# Substitutions in a minibinder against a Streptomyces DUF4440 domain

The surface covered by the binder was a largely nonpolar stretch of β-strands and adjoining loops on a DUF4440 domain-containing protein from Streptomyces, with charged residues at its margins. The 82-residue helical minibinder met it mainly through its second and third helices. All structures and changes in binding described here were predicted by computation, and none was checked by measurement.

Target sequence: MGSLFDEDAMFVPGPGQEPVYGREGIKEALKPYLASPGTFEMGAASVHQNGDLAMVQVPWRITSEDGTLEGKSVEVMKRTSEGDWVYIIENPYGV

Starting binder: GISYEEFLEEALEEAAEIIREKYGLSEEDEEKLEEIIEYLYRNLPDSVRETFENLGDDEDLKIIFKVAIKGFVEIFFLIKVN

Folding the sequences together gives this model.
């Protein structure tokens, strides 16, 4: 599979915003980030596993001429039947 | 287990293959992808190495972290080509 996301993965765009689902919904939700030229950095991640589920938290920062956007994401992943791992939840602000 | 350098090389190459399969790159975008992979290999911060080292010998945690790195690379690529 060429995608890191489950086909029904949930994406939470920000605090108080409705989640979107599926790869097409995620593509639409990412467009504002793609229109903002800048640098994208990750910090020290925490990685936790409970059986076939995992939770990863990643501090991130986008720096552009308009300023800095930053947060600490929460990603939830599942192990597939093939033994690979895919995202089932992406929550850029962890809230 | 593998070294951090080997882990990072694997993560970046796997991400590149996913991107090539998913987006069907033009020659121009292929050149950008290669530049991004080289940049990331040289410039990922020490915190990424520290995260890897803190996972110890746990192979599942390393695979999970690699998925997170591959996701980062895909987003980084999309930001740079759009």
């Amino acid at each position: 599979m060429g995608s890191l996301f489950d086909e029904d993965a949930m994406f939470v765009p920000g605090p108080g915003q409705e989640p979107v689902y599926g790869r097409e919904g995620i593509k639409e939700a990412l467009k504002p980030y793609l229109a903002s030229p800048g640098t994208f950095e990750m910090g020290a991640a925490s990685v936790h596993q409970n059986g076939d589920l995992a939770m990863v938290q990643v501090p991130w920062r986008i720096t552009s001429e308009d300023g800095t956007l930053e947060g600490k994401s929460v990603e939830v992943m599942k192990r597939t039947s093939e033994g690979d791992w895919v995202y089932i939840i992406e929550n850029p602000y962890g809230v | 287990g593998i070294s951090y350098e080997e882990f990072l090389e694997e993560a970046l190459e796997e991400a590149a293959e996913i991107i090539r399969e998913k987006y069907g790159l033009s020659e121009e975008d292929e050149e950008k992808l290669e530049e991004i992979i080289e940049y990331l290999y040289r410039n990922l911060p020490d915190s990424v190495r520290e995260t890897f080292e803190n996972l110890g010998d746990d192979e599942d945690l390393k695979i999970i972290f690699k998925v997170a790195i591959k996701g980062f690379v895909e987003i980084f690529f999309l930001i740079k080509v759009n």

Each candidate was built from, and compared with, the best design so far, called the baseline. Residues belong to the binder unless assigned to the target.

1. Asp60Arg/Glu74Pro/Phe76Tyr lowered predicted affinity. In helix 3, Asp60 had formed a salt bridge with target Arg79, which a second arginine could not do. Tyr76 lost the packing of Phe76 against target Phe40, and proline may have strained the helix. Any of these could have contributed.

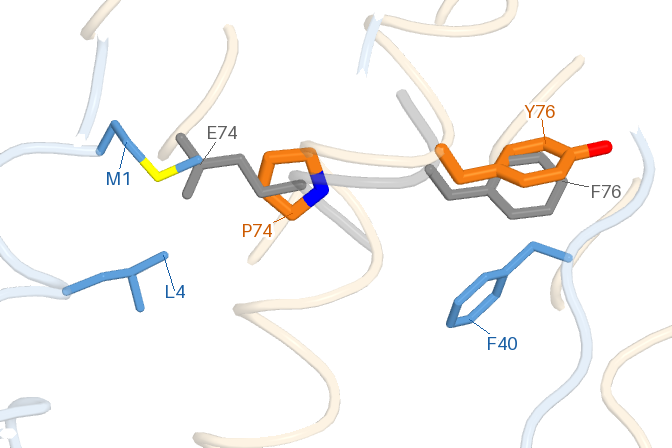
Phe76Tyr and Glu74Pro by target Leu4 and Phe40, with old side chains gray, new ones orange and target residues blue. In every panel, a dashed line is a polar contact in that particular model; a bond that most other predictions lack is treated as absent in the text.

2. Asn43Arg/Ser47Ala/Glu74Tyr raised predicted affinity and became the baseline. In helix 2, Asn43 had lacked a steady contact, whereas arginine reached the backbone of target Phe40 with a hydrogen bond. Ala47 lay against target Met42 and Gly43. Glu74 had only grazed target Leu4, but tyrosine covered both Leu4 and Phe5, a plausible gain in nonpolar burial. The individual contributions were not separated.

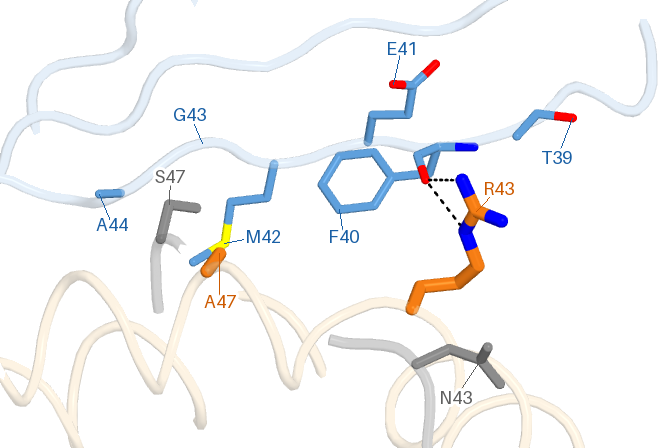
Ser47Ala and Asn43Arg along target Phe40, Met42 and Gly43.

3. Lys22Glu left predicted affinity about the same and was not kept. The lysine, in helix 1, had brushed target Ser3 and Arg23; glutamate instead lay against target Met1 and hydrogen-bonded to its backbone. Gains and losses elsewhere may have cancelled.

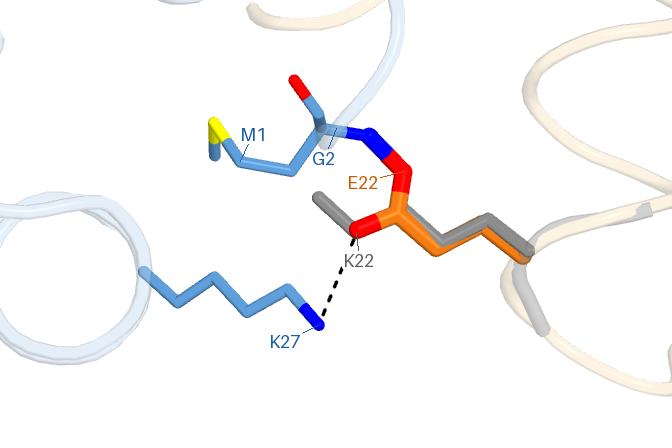
Lys22Glu near target Met1 and Lys27, with the old binder laid onto the new pose.

4. Ala47Ser/Asp60Glu/Ala68Asn was computed to be strongly unfavorable, and no reliable binding geometry emerged. Serine had been tolerated at 47 in the starting design, so suspicion fell on the other two. Ala68 sat close enough to share a backbone hydrogen bond with target Tyr87, where a larger, polar asparagine may have fitted badly.

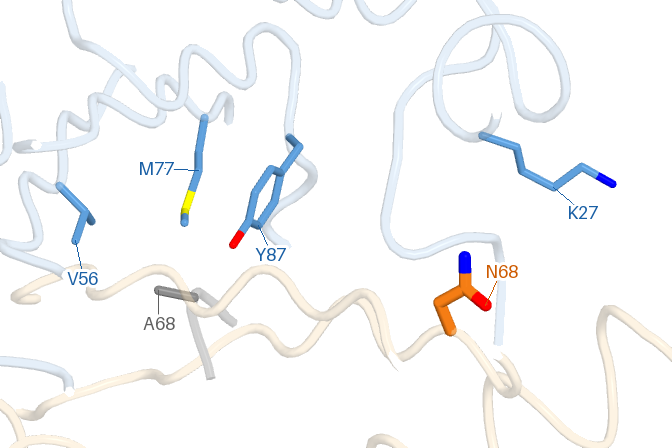
Ala68Asn near target Val56, Met77 and Tyr87, with the variant laid onto the earlier pose.

5. With Glu21Tyr/Arg43Leu/Ile64Phe, predicted affinity fell sharply and the binder could not be placed with confidence. Glu21 had made no lasting contact, but leucine gave up the hydrogen-bonding side chain at 43. Ile64 had nestled among target Val47, Gln49, Ala54 and Trp85, where a rigid ring may have been too bulky.

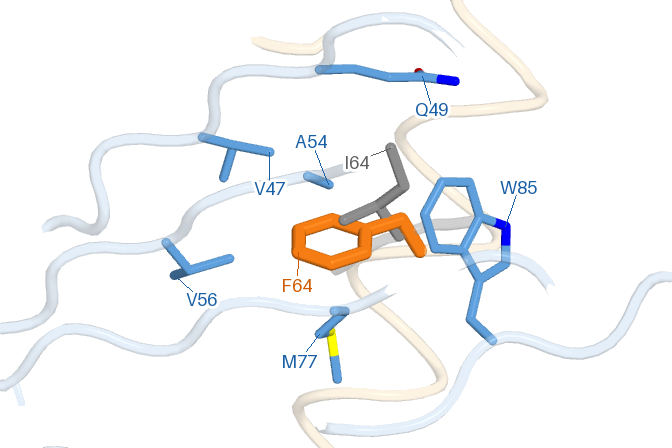
Ile64Phe among target Val47, Gln49, Ala54 and Trp85.

6. Ala47Pro/Leu61Phe/Phe65Leu was a much poorer predicted binder, without a dependable pose. Proline could have distorted helix 2 where it met target Met42 and Gly43. The other substitutions reshaped two side chains that shared target Val47, and shortened the one that also reached target Met42 and Ala45.

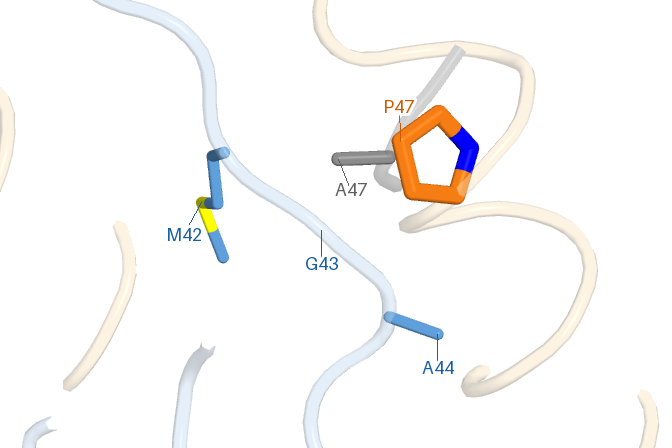
Ala47Pro beside target Met42, Gly43 and Ala44.

7. Ile75Met decreased predicted affinity. Both side chains contacted target Phe5, Leu30 and Glu90, although Tyr39 lost its packing on target Phe40 elsewhere. The local contacts did not explain the decrease.

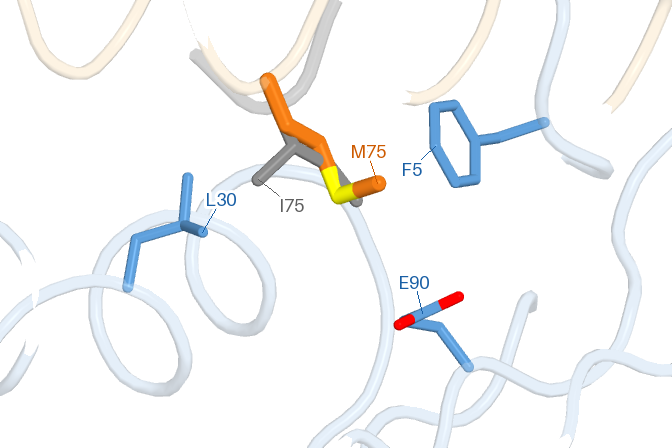
Ile75Met with target Phe5, Leu30 and Glu90.

8. For Tyr23Arg/Leu61Phe/Leu78Lys, predicted affinity dropped steeply and the pose became uncertain. Tyr23, in a loop, had held no steady contact. Leu78 had leaned on target Lys27, so lysine risked repulsion there. Phenylalanine again replaced the leucine beside target Val47 and His48, a suggestive repeat, though never tested alone.

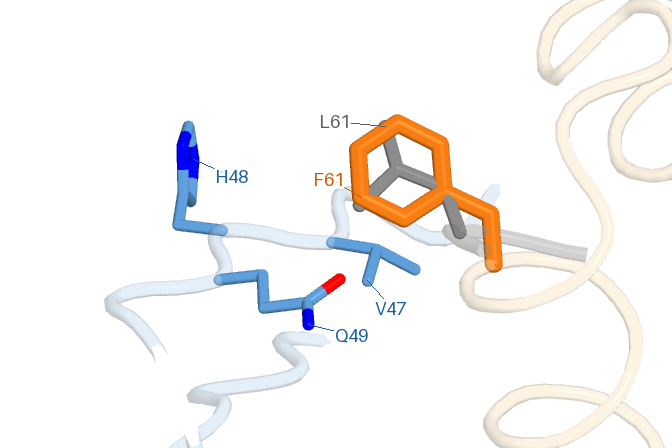
Leu61Phe by target Val47, His48 and Gln49.

9. Tyr39Ile/Leu61Ile/Phe65Gln was computed to be highly unfavorable. Tyr39 had packed against target Phe40 and hydrogen-bonded to its backbone, while Leu61 and Phe65 had covered target Val47. The binder adopted another pose, in which none of the replacements held a contact. Removing two aromatic rings probably cost much of the nonpolar fit.

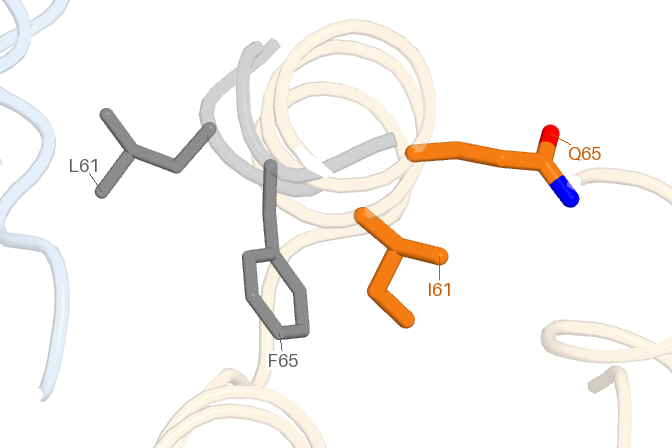
Phe65Gln and Leu61Ile, with the old binder laid onto the new pose and no target residue near enough to draw.

10. Phe52Leu/Val67Thr/Ala68Val was a better predicted binder and became the baseline. Neither residue at 52 engaged the target, and threonine, similar in shape to valine, kept the contacts with target Met77, Trp85 and Tyr87. Val68 retained the backbone hydrogen bond to target Tyr87 and added packing on target Val56, Glu75 and Met77. Filling that space was the likeliest benefit, although it was not isolated.

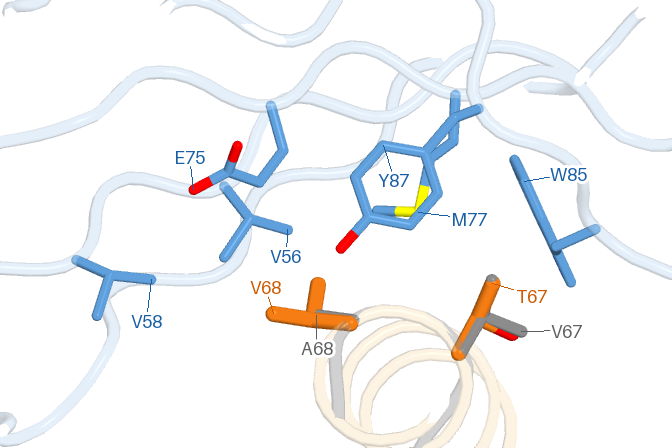
Val67Thr and Ala68Val against target Val56, Met77, Trp85 and Tyr87.

11. Ile75Met, tried on this baseline, made little difference to predicted affinity and was not retained. Methionine again matched the contacts of isoleucine with target Phe5, Leu30 and Glu90. The site evidently accommodated either nonpolar side chain, but neither test favored the more flexible one.

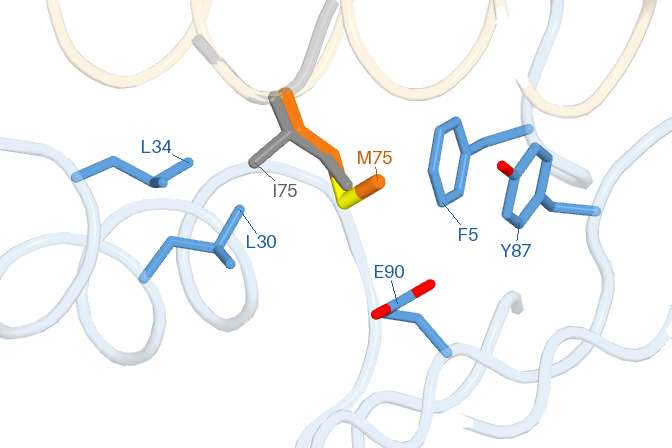
Ile75Met amid target Phe5, Leu30, Leu34 and Glu90.

12. Ile64Glu/Lys70Glu/Ile75Tyr caused a large decrease in predicted affinity. Glu64 lost contact with target Met77 and placed a charge among target Val47, Ala54 and Trp85, where shedding water would probably be costly. Glu70 gave up the packing of lysine on target Leu4. Tyr75 added a hydrogen bond to target Glu90, which did not rescue the combination.

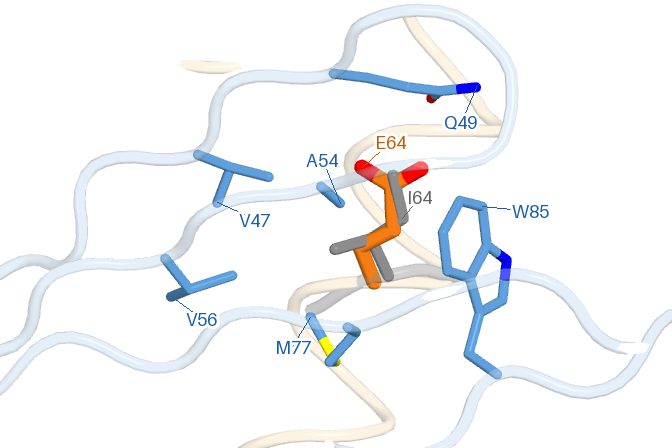
Ile64Glu among target Val47, Ala54, Met77 and Trp85.

13. Lys22Glu, revisited, increased predicted affinity and became the baseline. Here the lysine had lain close to the like charge of target Arg23, and glutamate turned that apparent repulsion into a salt bridge. The bridge from Asp60 to target Arg79 also returned. In candidate 3, glutamate had met target Met1 instead, suggesting that its value depended on the surrounding design.

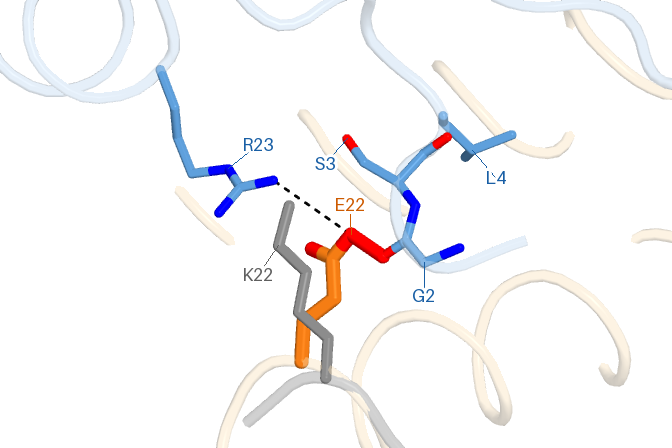
Lys22Glu near target Ser3, Leu4 and Arg23.

14. Glu22Tyr was a far poorer predicted binder. The salt bridge to target Arg23 disappeared, and tyrosine rested on target Met1 and Lys27 in a changed pose. Lysine had supported the original pose without that bridge, so the ring itself may have encouraged the rearrangement.

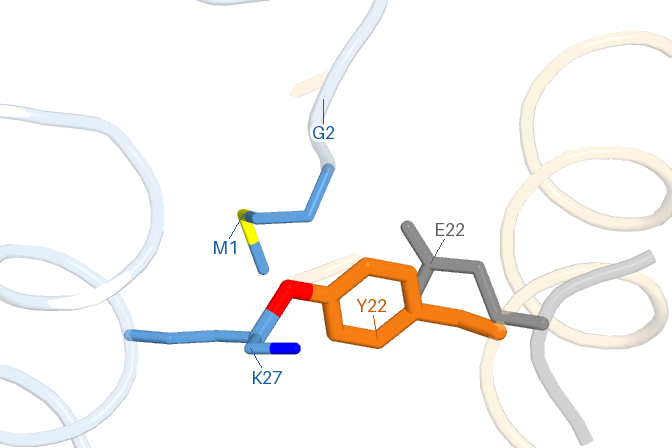
Glu22Tyr near target Met1 and Lys27, with the old binder laid onto the new pose.

15. Predicted affinity fell heavily with Glu22Val/Ala47Gly/Glu50Val, and the pose again shifted. Val22, like tyrosine, traded target Arg23 for target Met1 and Lys27. Gly47 scarcely reached target Met42 and Gly43 and may have loosened helix 2, while Val50 kept the contact with target Ala44. Both uncharged replacements at 22 had thus accompanied a rearrangement.

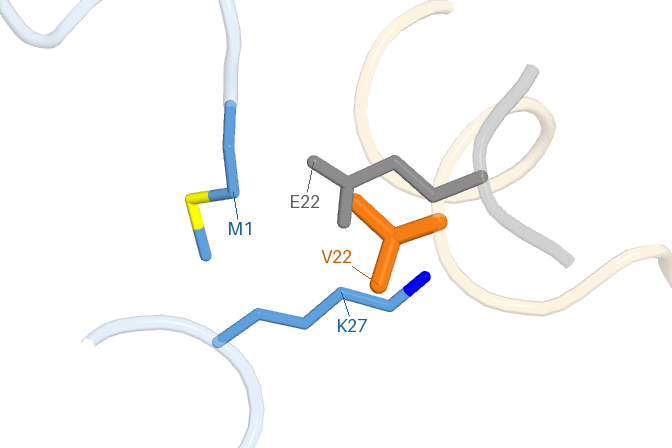
Glu22Val near target Met1 and Lys27, with the old binder laid onto the new pose.

16. Ile64Leu was computed to be unfavorable. Leucine touched the same target residues, Val47, Gln49, Ala54, Met77 and Trp85, yet Asp60 lost its salt bridge and Thr67 its packing on target Tyr87. Moving the side-chain branch may have nudged helix 3, implying that shape mattered here as well as hydrophobicity.

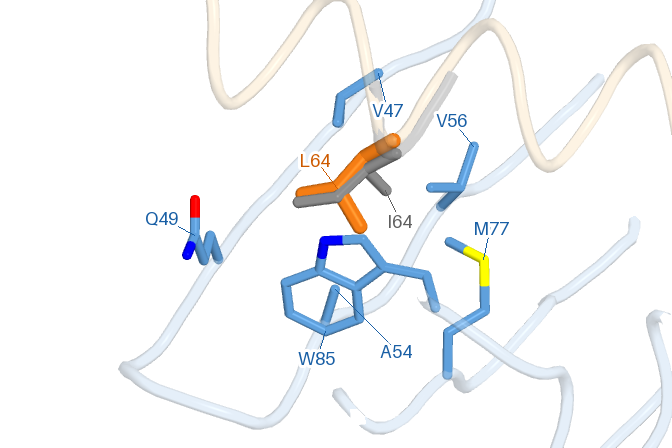
Ile64Leu among target Val47, Ala54, Met77 and Trp85.

17. Leu61Phe/Phe72Glu/Tyr74Ala greatly reduced predicted affinity and yielded no trustworthy complex. Phe72 had covered target Met42 and Val58, a poor setting for a carboxylate, and alanine lacked the reach of Tyr74 over target Leu4 and Phe5. Phenylalanine at 61, beside target Val47, again confounded the interpretation.

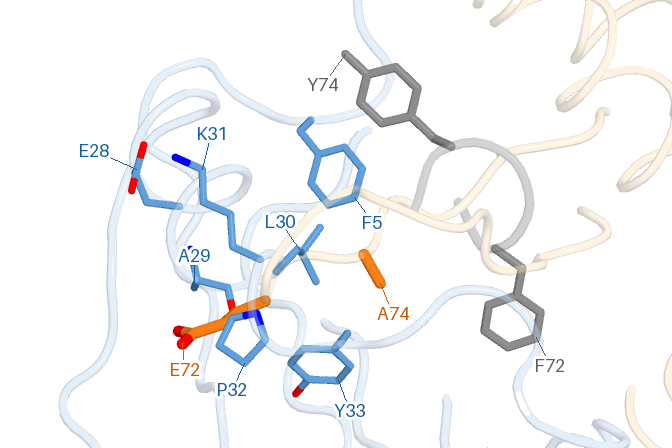
Phe72Glu and Tyr74Ala near target Phe5, Leu30 and Tyr33, with the variant laid onto the earlier pose.

18. Arg43Phe/Lys70Tyr/Phe76Met gave a poorer predicted binder. Phe43 packed on target Phe40 but could not replace the hydrogen bond from arginine to its backbone. Tyr70 preserved contact with target Leu4, whereas Met76 lost target Phe40, as Tyr76 had earlier. New contacts with target Met1 apparently did not compensate.

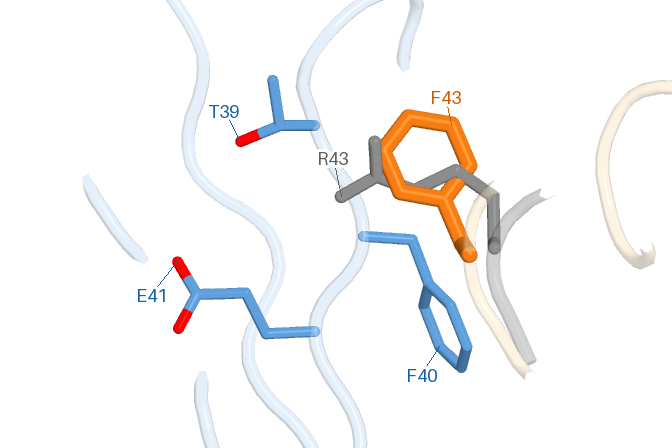
Arg43Phe beside target Thr39, Phe40 and Glu41.

19. With Leu44Lys, predicted affinity decreased. Leucine, in helix 2, had lain against target Phe40 and Met42, while lysine kept no steady contact, presumably because its charge favored solvent. Tyr39 also lost its hydrogen bond to the backbone of target Gly38.

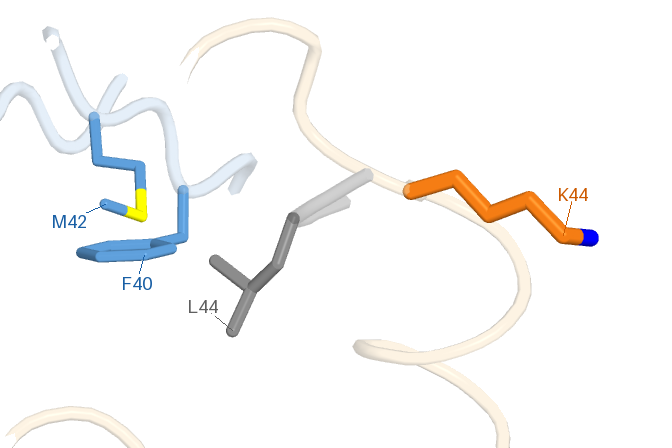
Leu44Lys by target Phe40 and Met42.

Candidate 13 was the best design overall and a far better predicted binder than the start, with a confidently modelled interface. It carried Lys22Glu/Asn43Arg/Ser47Ala/Phe52Leu/Val67Thr/Ala68Val/Glu74Tyr.

Final binder: GISYEEFLEEALEEAAEIIREEYGLSEEDEEKLEEIIEYLYRRLPDAVRETLENLGDDEDLKIIFKTVIKGFVYIFFLIKVN

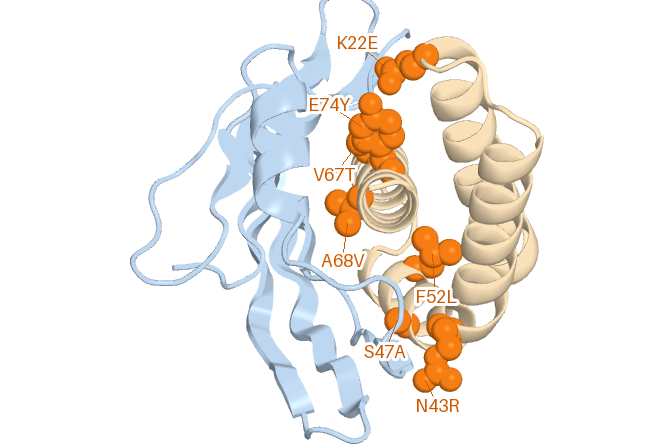
The final complex, with the target pale blue, the binder pale orange and side chains that differ from the start as orange spheres.

The predictions favored a closely fitted nonpolar center. Isoleucine at 64 suited the hollow around target Val47, Ala54, Met77 and Trp85, and leucine at 44 suited target Phe40 and Met42; single substitutions supported both. Evidence from combined substitutions favored valine at 68, alanine at 47, leucine at 61 and aromatic rings at 39, 65, 72, 74 and 76. At 75, isoleucine did at least as well as methionine.

Around this center, the predictions favored polar groups with specific partners: glutamate at 22 for target Arg23, aspartate at 60 for target Arg79, and arginine at 43 for the backbone of target Phe40. They argued against charges on nonpolar patches, like charges facing each other, and hydrophobic residues at 22. Phenylalanine at 61 or 64 and proline or glycine at the helical contact sites tested also appeared best avoided, although each was tried only alongside other substitutions.